# Side-chain edits in a minibinder against a NUDIX hydrolase

The target is a NUDIX hydrolase, or possibly one domain of it.

Target sequence: MGASLDIVSRGPGIRTLPKRTHVQYAALCYRVRDGKVQILLITSRGRRRWTLPKGWPMQGRSPAKAAAREAWEEAGVKGLVDELCVGGYSYQKRSSNRPHMALVYPLEVVELDKKFPERRERKQRWVSPKRAAEMVDHPELAKLLLGFRPFSRKH

The binder is a helical minibinder of 70 residues.

Starting sequence: MTEEERREEEEFARLLAKAPLTPAERKVFEAILAQSRLRRRNPERTTAFDQKIFLGVFRKMLGFLRELAQ

Structure prediction before any mutation:
Amino acid sequence: MGASLDIVSRGPGIRTLPKRTHVQYAALCYRVRDGKVQILLITSRGRRRWTLPKGWPMQGRSPAKAAAREAWEEAGVKGLVDELCVGGYSYQKRSSNRPHMALVYPLEVVELDKKFPERRERKQRWVSPKRAAEMVDHPELAKLLLGFRPFSRKH
Amino acid sequence: MTEEERREEEEFARLLAKAPLTPAERKVFEAILAQSRLRRRNPERTTAFDQKIFLGVFRKMLGFLRELAQ
């Protein structure tokens, strides 16, 4: 039995085998319009809840590059992903009893493809960081979105 | 990075080396440790706020490693 990333508070002296936990890589897709940051949110497939594009680790890809690939598959986004993540959050998938965590990688959007694998399965919206924080269900993700500020990249 | 954060990173690495984890679980903890080291090597690209958010994730996983070591 493997280790769990989701620690449940229990009284002193109670020990249980850890639940298995899984990590996905999420893309915080953003753009700057008129000096203002906009964040792209998409709906999840099942419950159609607002969230970030995300997916599983991919063999041969860094976590950041895996997040970038999912951003294209799920939202048609192409851009510049940063290998330095800005944090993470925990969530519960309906199809699993195990807790999941996502590491979040910023991705500056350069191009939006009109055709991409999941274009008919997910809605998407460009929103301010404040609005994005209000739309998502996860408190940790909301905090991350509310405080997000893209770094100035050196030329 | 504070002295406390550096000590926590060193502890994380030490506990991870000994932890009885599956290969999949080990990759997760290794990714978190690698990210911590990357952030330490690139302080100009982090802010106090995003470091606070990252530390929340990091410390949850460190707590789990500490529990396994007991």
């Amino acid at each position: 039995m493997g280790a769990s990333l989701d620690i449940v508070s229990r009284g002193p002296g109670i020990r249980t085998l850890p639940k298995r936990t899984h990590v996905q890589y999420a893309a915080l897709c953003y753009r700057v319009r008129d000096g203002k940051v906009q964040i792209l949110l998409i709906t999840s497939r099942g419950r159609r809840r607002w969230t970030l594009p995300k997916g599983w680790p991919m063999q041969g890809r860094s976590p950041a590059k895996a997040a970038a690939r999912e951003a294209w598959e799920e939202a048609g986004v192409k851009g510049l992903v940063d290998e330095l993540c800005v944090g993470g959050y925990s969530y519960q998938k309906r199809s699993s009893n195990r807790p999941h965590m996502a590491l979040v990688y910023p991705l500056e959007v350069v191009e939006l493809d009109k055709k991409f694998p999941e274009r008919r399965e997910r809605k998407q919206r460009w929103v301010s960081p404040k609005r994005a924080a209000e739309m998502v269900d996860h408190p940790e993700l909301a905090k991350l979105l509310l405080g997000f500020r893209p770094f100035s990249r050196k030329h | 990075m504070t002295e406390e954060e550096r000590r926590e990173e060193e502890e994380f690495a030490r506990l991870l080396a000994k932890a009885p984890l599956t290969p999949a679980e080990r990759k997760v903890f290794e990714a978190i440790l690698a990210q911590s080291r990357l952030r330490r090597r690139n302080p100009e690209r982090t802010t106090a706020f995003d470091q606070k958010i990252f530390l929340g994730v990091f410390r949850k996983m460190l707590g789990f490693l500490r529990e396994l070591a007991q």

The site on the target centres on strand residues Val86 to Ser90 and Met101 to Leu103. It extends to the loop from Glu83 to Cys85 and a helix carrying Glu140, Lys143 and Leu144. The binder covers it with helix 2, helix 3 and the loop between them. All structures and binding outcomes here are computed predictions, untested by experiment. Each mutant is made from, and compared with, the best design so far, called the reference.

## Helices 2 and 3 against the site

The first mutant changes Glu25 to Asn and Phe64 to His. Binder Glu25 grazes target Ala3 and Arg20, while binder Phe64 rests on target Ile7. The pair is predicted to impair binding, and the starting design remains the reference. No reliable bound arrangement emerges, and the effects of the two edits cannot be separated.

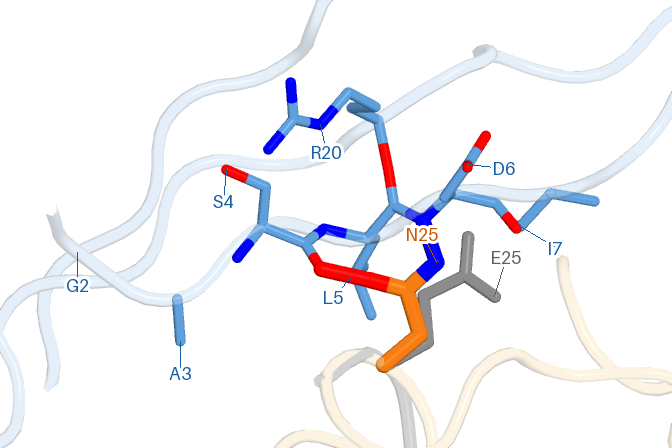
Binder Glu25 to Asn, with the old side chain in gray, the new one in orange, and target residues including Ala3, Leu5 and Arg20 in blue. Throughout, dashed lines are the polar contacts of just the one model drawn; the text follows the consensus of the predictions, so the two can differ.

Ile53 to Leu alters a helix 3 residue that lies against target Gly87 and Leu144. Predicted binding improves greatly, and this mutant becomes the reference. Leu53 keeps the contact with target Leu144, while binder Thr46 now meets target Leu84 and binder Phe54 reaches target Leu103. Leucine is the same size as isoleucine but branches farther from the backbone, which may let the helix settle better.

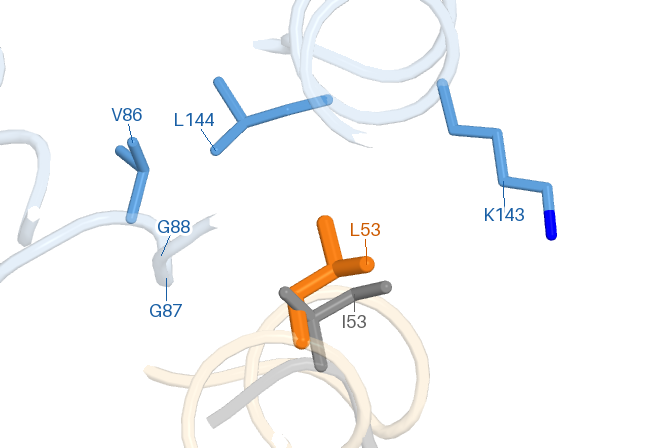
Binder Ile53 to Leu, with target Gly87, Lys143 and Leu144.

Glu25 to Met removes a helix 2 carboxylate that, in this reference, forms a salt bridge with target Arg20. The edit is predicted to impair binding severely and is dropped. The binder can no longer be placed with confidence. Both mutants lacking Glu25 fare poorly, which suggests that its charge is useful, although only this one isolates the position.

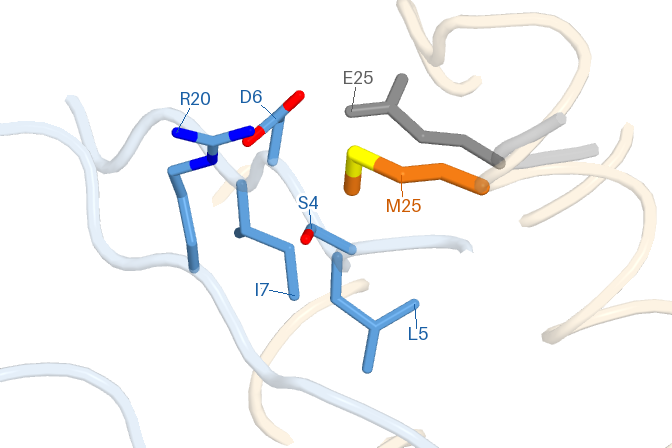
Binder Glu25 to Met, with target Leu5, Ile7 and Arg20.

Farther along helix 2, the edit is Gln35 to Lys. The glutamine hydrogen-bonds to the backbone of target Glu83 and Cys85 and lies against Leu84 and Cys85. Modelled binding is impaired, so Gln35 stays. The binder adopts a different pose, with Lys35 only brushing target Leu84. An amide can both donate and accept hydrogen bonds, whereas lysine only donates, so it probably matches this exposed backbone less well.

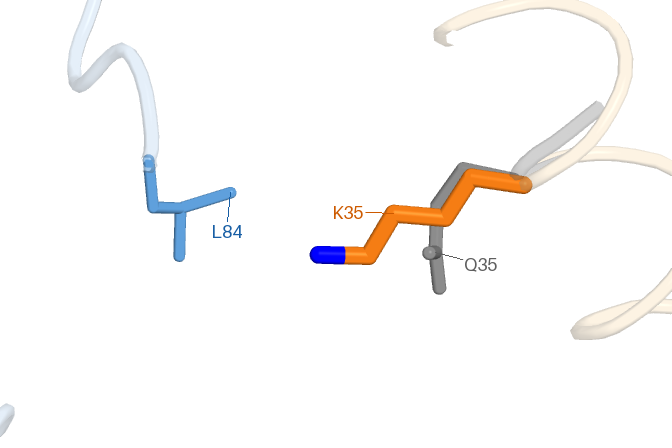
Binder Gln35 to Lys near target Leu84, with the old binder laid onto the new pose.

Phe49 to Glu replaces a helix 3 ring that sits against target Lys143 and Gly147. The change is predicted to improve binding and is carried forward. Glu49 makes only light contact with target Lys143, and binder Phe64 gains a contact with target Thr21. An acid may suit the neighbourhood of the lysine better than a ring does, though no salt bridge is seen.

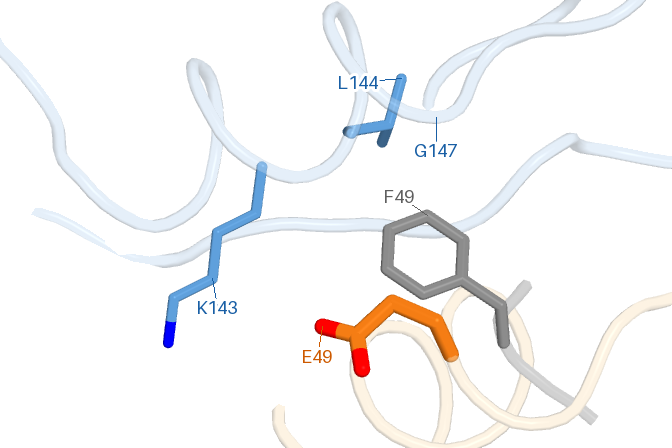
Binder Phe49 to Glu, with target Lys143, Leu144 and Gly147.

## Around target Leu84

Leu38 to Ile rearranges a helix 2 side chain that leans on target Glu83 and Leu84. Predicted binding is sharply impaired, and the reference keeps leucine. There is no dependable pose to inspect. Branching next to the backbone may fit poorly here, since it restricts the side chain's orientations and is less favorable in a helix.

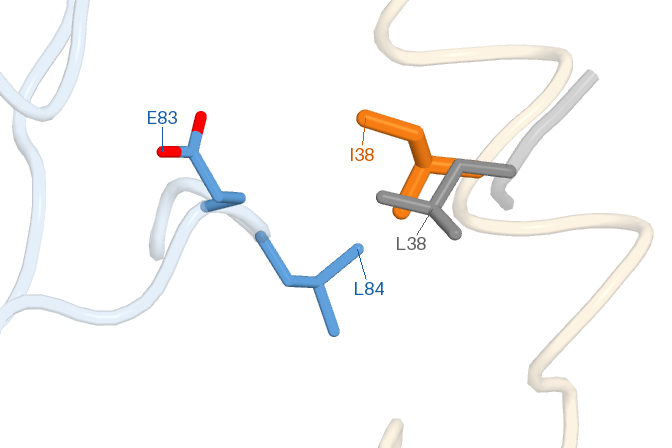
Binder Leu38 to Ile, with target Glu83 and Leu84.

In the binder's connecting loop, Asn42 to Ile changes a residue with no consistent target contact. This edit is expected to impair binding and is not kept. Ile42 reaches target Leu84 and binder Arg45 gains a hydrogen bond to the backbone of target Arg153, while binder Phe64 loses target Thr21. These contacts do not clearly explain the result; asparagine may simply suit the loop's shape better.

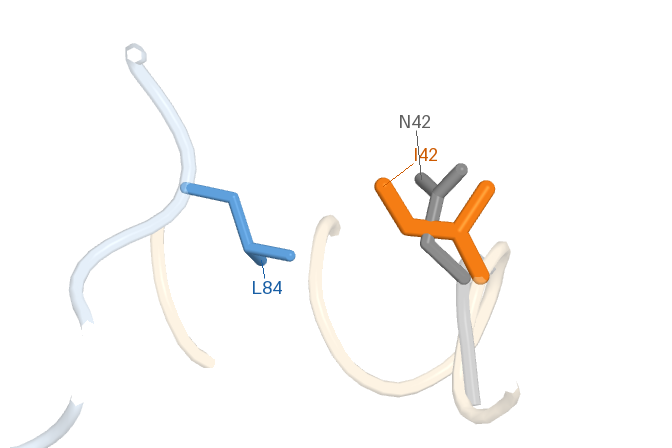
Binder Asn42 to Ile, with target Leu84.

## The middle of helix 3

Leu53 to Trp puts a much larger side chain where leucine touches target Leu144. The prediction is a large impairment of binding, so Leu53 is retained. No trustworthy pose is found. With leucine favored over both isoleucine and tryptophan, this position seems to select for shape as well as hydrophobicity, and the indole is probably too bulky.

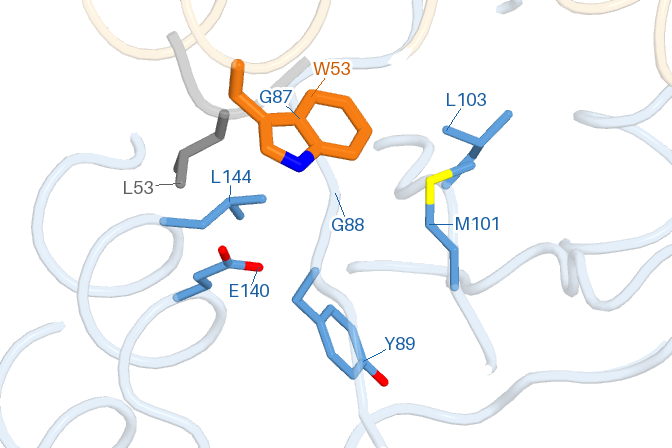
Binder Leu53 to Trp, with target Tyr89, Leu103, Glu140 and Leu144.

Met61 to Lys introduces a charge where methionine nestles against target Thr21, Val23 and Met101. Binding is predicted to be heavily impaired, and the edit is discarded. The mutant has no well-defined placement on the target. A likely cost is stripping water from the lysine's charge in a mostly nonpolar patch.

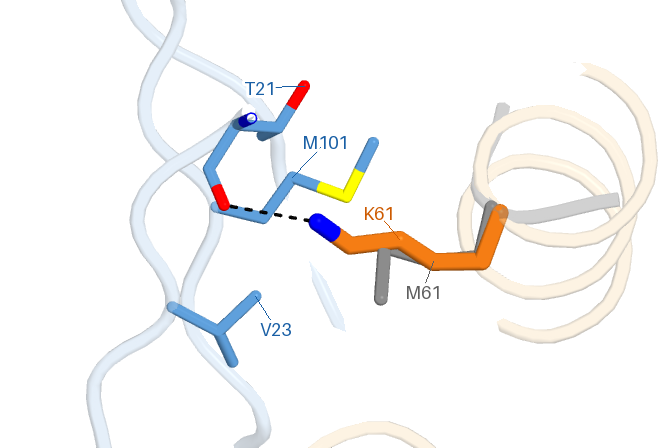
Binder Met61 to Lys, with target Thr21, Val23 and Met101.

## The edges of the site

One mutant combines Pro20 to Arg, in the loop before helix 2, with Lys27 to Arg, within that helix. Binder Pro20 only skims target Leu17, and binder Lys27 has no regular partner on the target. Together the edits are predicted to improve binding, and both enter the reference. Arg20 makes no lasting contact, Arg27 lightly touches target Gln59, and binder Phe64 loses target Thr21. These changes do not account for the gain, and neither edit can be credited alone.

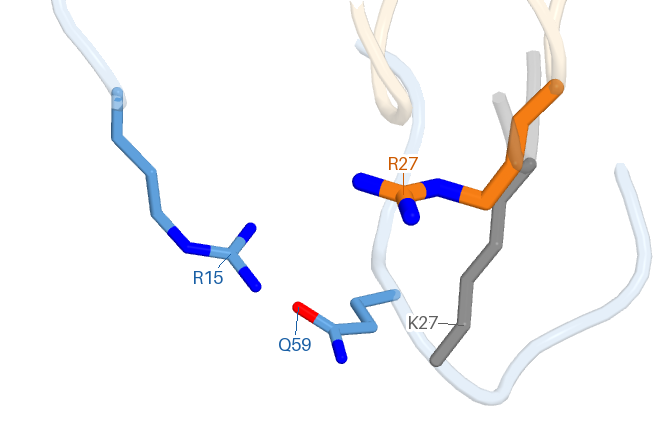
Binder Lys27 to Arg, with target Arg15 and Gln59.

Asp50 to Gly removes a helix 3 side chain that contacts target Val86 and forms a salt bridge with target Arg153. Computed binding improves, making this the new reference. Gly50 sits in faint contact with target Val86, Gly87 and Leu144. Glycine gives up the salt bridge and usually destabilizes helices, so the benefit may come from relieving crowding or removing a charge beside nonpolar residues.

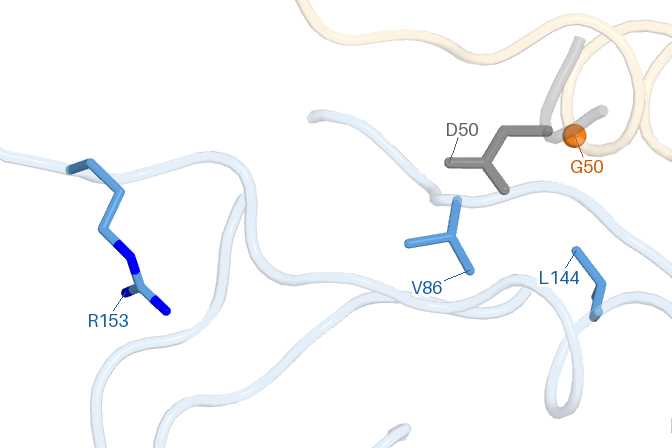
Binder Asp50 to Gly, with target Val86, Leu144 and Arg153.

## The target loop from Glu83 to Cys85

Leu38 to Lys returns to the binder position resting on target Glu83 and Leu84. Predicted binding is essentially unchanged, and the reference stands. Lys38 keeps the same partners, and binder Gln35 gains a hydrogen bond to target Tyr105. The unbranched hydrocarbon stem of lysine appears to substitute for leucine in a way that isoleucine cannot.

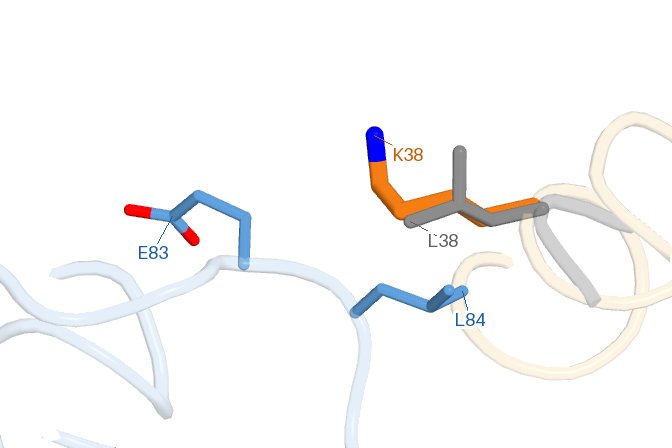
Binder Leu38 to Lys, with target Glu83 and Leu84.

Gln35 to Tyr puts an aromatic ring in place of the amide that bonds to the backbone of target Glu83 and Cys85. It is predicted to impair binding greatly and is set aside. The pose changes: Tyr35 lies against target Gly87, Gly88, Met101 and Leu103 and hydrogen-bonds to the Gly88 backbone. Since lysine also shifts the pose, glutamine probably helps hold the binder in register along the target loop.

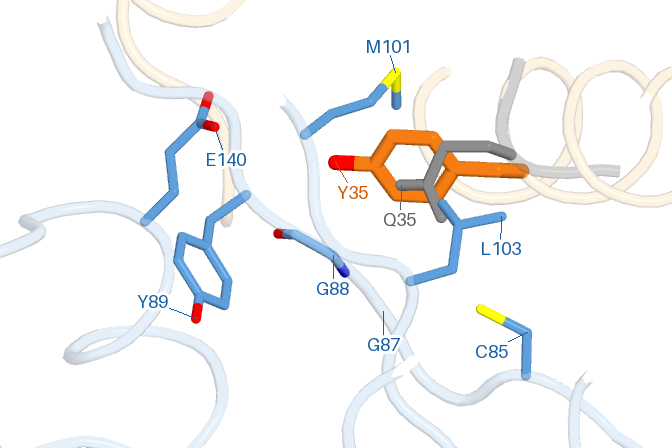
Binder Gln35 to Tyr near target Cys85, Gly88, Met101 and Leu103, with the old binder laid onto the new pose.

## Along the flanks of the helices

Lys60 to Val shortens a helix 3 residue that hydrogen-bonds to target Ser90 and lies along Ser90, Pro99 and Met101. The edit makes little difference to modelled binding, and Lys60 stays. Val60 retains only the contact with target Met101, suggesting that the hydrogen bond contributes little overall.

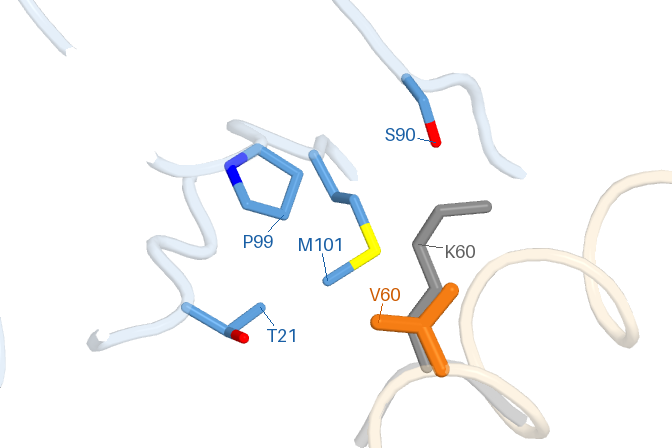
Binder Lys60 to Val, with target Ser90, Pro99 and Met101.

Arg27 to Glu reverses the charge of a binder residue that now rests against target Gln59. Binding is predicted to stay about level, so the reference is unchanged. Glu27 still contacts target Gln59 and adds a hydrogen bond to the backbone of target Gly60. The sign of the charge seems to matter little here.

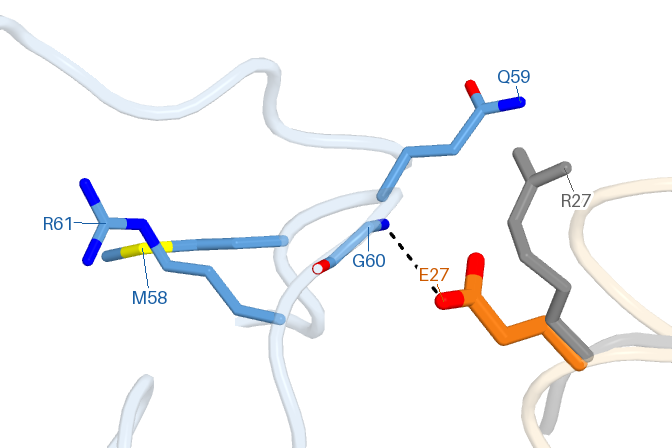
Binder Arg27 to Glu, with target Gln59, Gly60 and Arg61.

Thr46 to Val and Phe64 to Glu come together. Binder Thr46 is in marginal contact with target Leu84 and Phe151, and binder Phe64 now lies against target Arg98. The pair has no clear effect on predicted binding and is not adopted. Val46 grazes target Leu84, while Glu64 meets target Arg20 and Thr21, hydrogen-bonding to the threonine's backbone and side chain.

Elsewhere, binder Asn42 gains target Leu84 and binder Arg45 gains target Phe151, but binder Arg39 loses its packing against target Leu84 and binder Lys60 lets go of target Ser90. The gains and losses may offset one another.

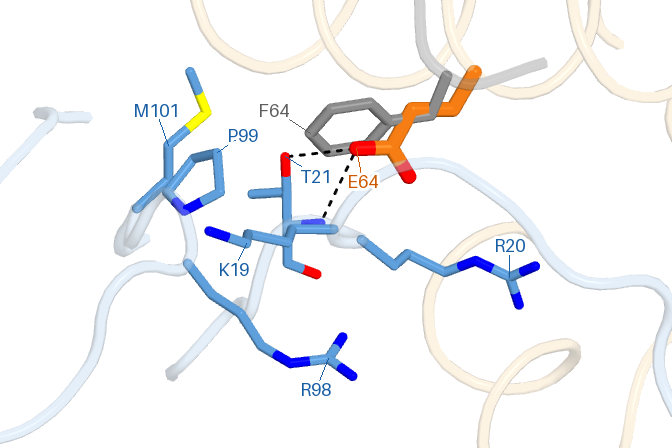
Binder Phe64 to Glu, with target Arg20, Thr21 and Arg98.

Leu38 to Met places a flexible, nonpolar chain where leucine meets target Glu83 and Leu84. Expected binding is much the same, and leucine is kept. Met38 preserves both contacts. Leucine, lysine and methionine all lack the branch that isoleucine carries next to the backbone, which supports shape as the deciding feature.

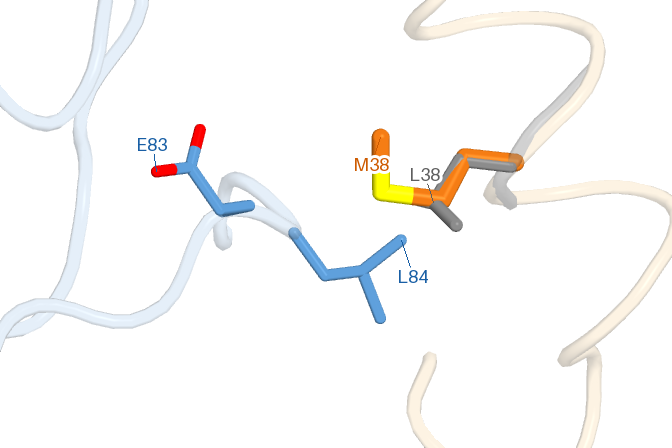
Binder Leu38 to Met, with target Glu83 and Leu84.

Arg20 to Lys changes a binder loop residue that sits near the like charge of target Arg10. Predicted binding holds steady, and the edit is not carried forward. Lys20 has no persistent target contact, while binder Arg45 gains one with target Phe151. This peripheral position appears to accept either basic residue.

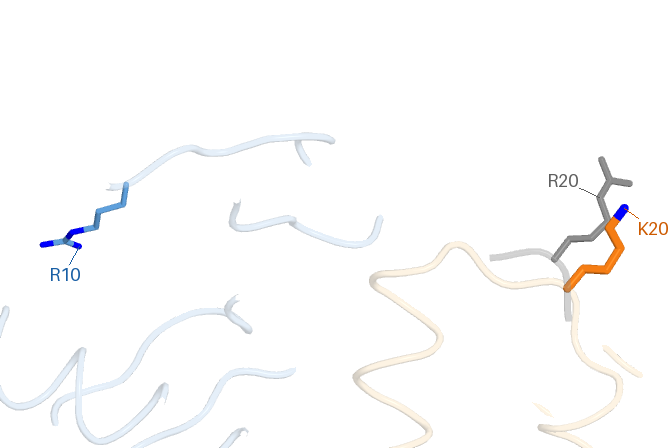
Binder Arg20 to Lys, with target Arg10.

## The whole interface

The best design overall is the reference established by Asp50 to Gly, which also carries Ile53 to Leu, Phe49 to Glu, Pro20 to Arg and Lys27 to Arg. It is predicted to bind far better than the starting design, and its interface is modelled with confidence.

Final sequence: MTEEERREEEEFARLLAKARLTPAERRVFEAILAQSRLRRRNPERTTAEGQKLFLGVFRKMLGFLRELAQ

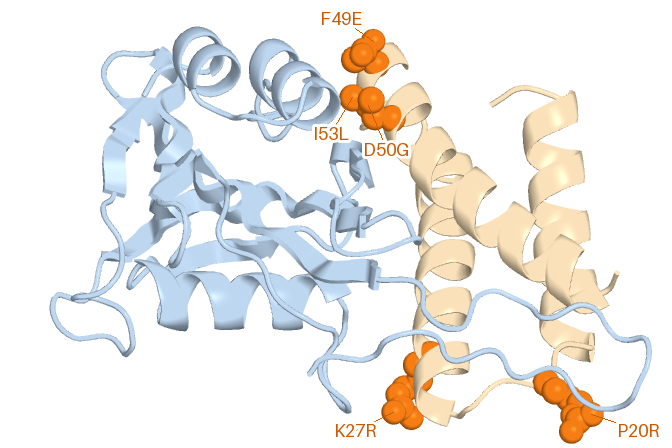
The whole final complex, with the target in pale blue, the binder in pale orange, and side chains that differ from the start as orange spheres.

The predictions favor a closely fitted nonpolar face on helix 3. Binder Leu53 lies against target Glu140, Lys143 and Leu144, binder Phe54 and Val57 cover the strands around target Leu103, and binder Met61 meets target Val23 and Met101. Nearby on the binder, glutamate is favored over phenylalanine at position 49, and glycine over aspartate at 50.

On helix 2, they favor glutamine at 35 to bond with the backbone of target Glu83 and Cys85, leucine, methionine or lysine at 38, and glutamate at 25. The connecting loop does better with asparagine than isoleucine at 42, and its Arg45, never edited, pairs with target Asp82. Binder positions 20, 27 and 60 tolerate the single edits tried there, and 46 and 64 tolerate the valine and glutamate pair.

The changes to avoid in the binder, according to the predictions, are isoleucine at 38 or 53, a bulky ring at 53, lysine in the nonpolar patch at 61, and loss of the acid at 25 or the amide at 35.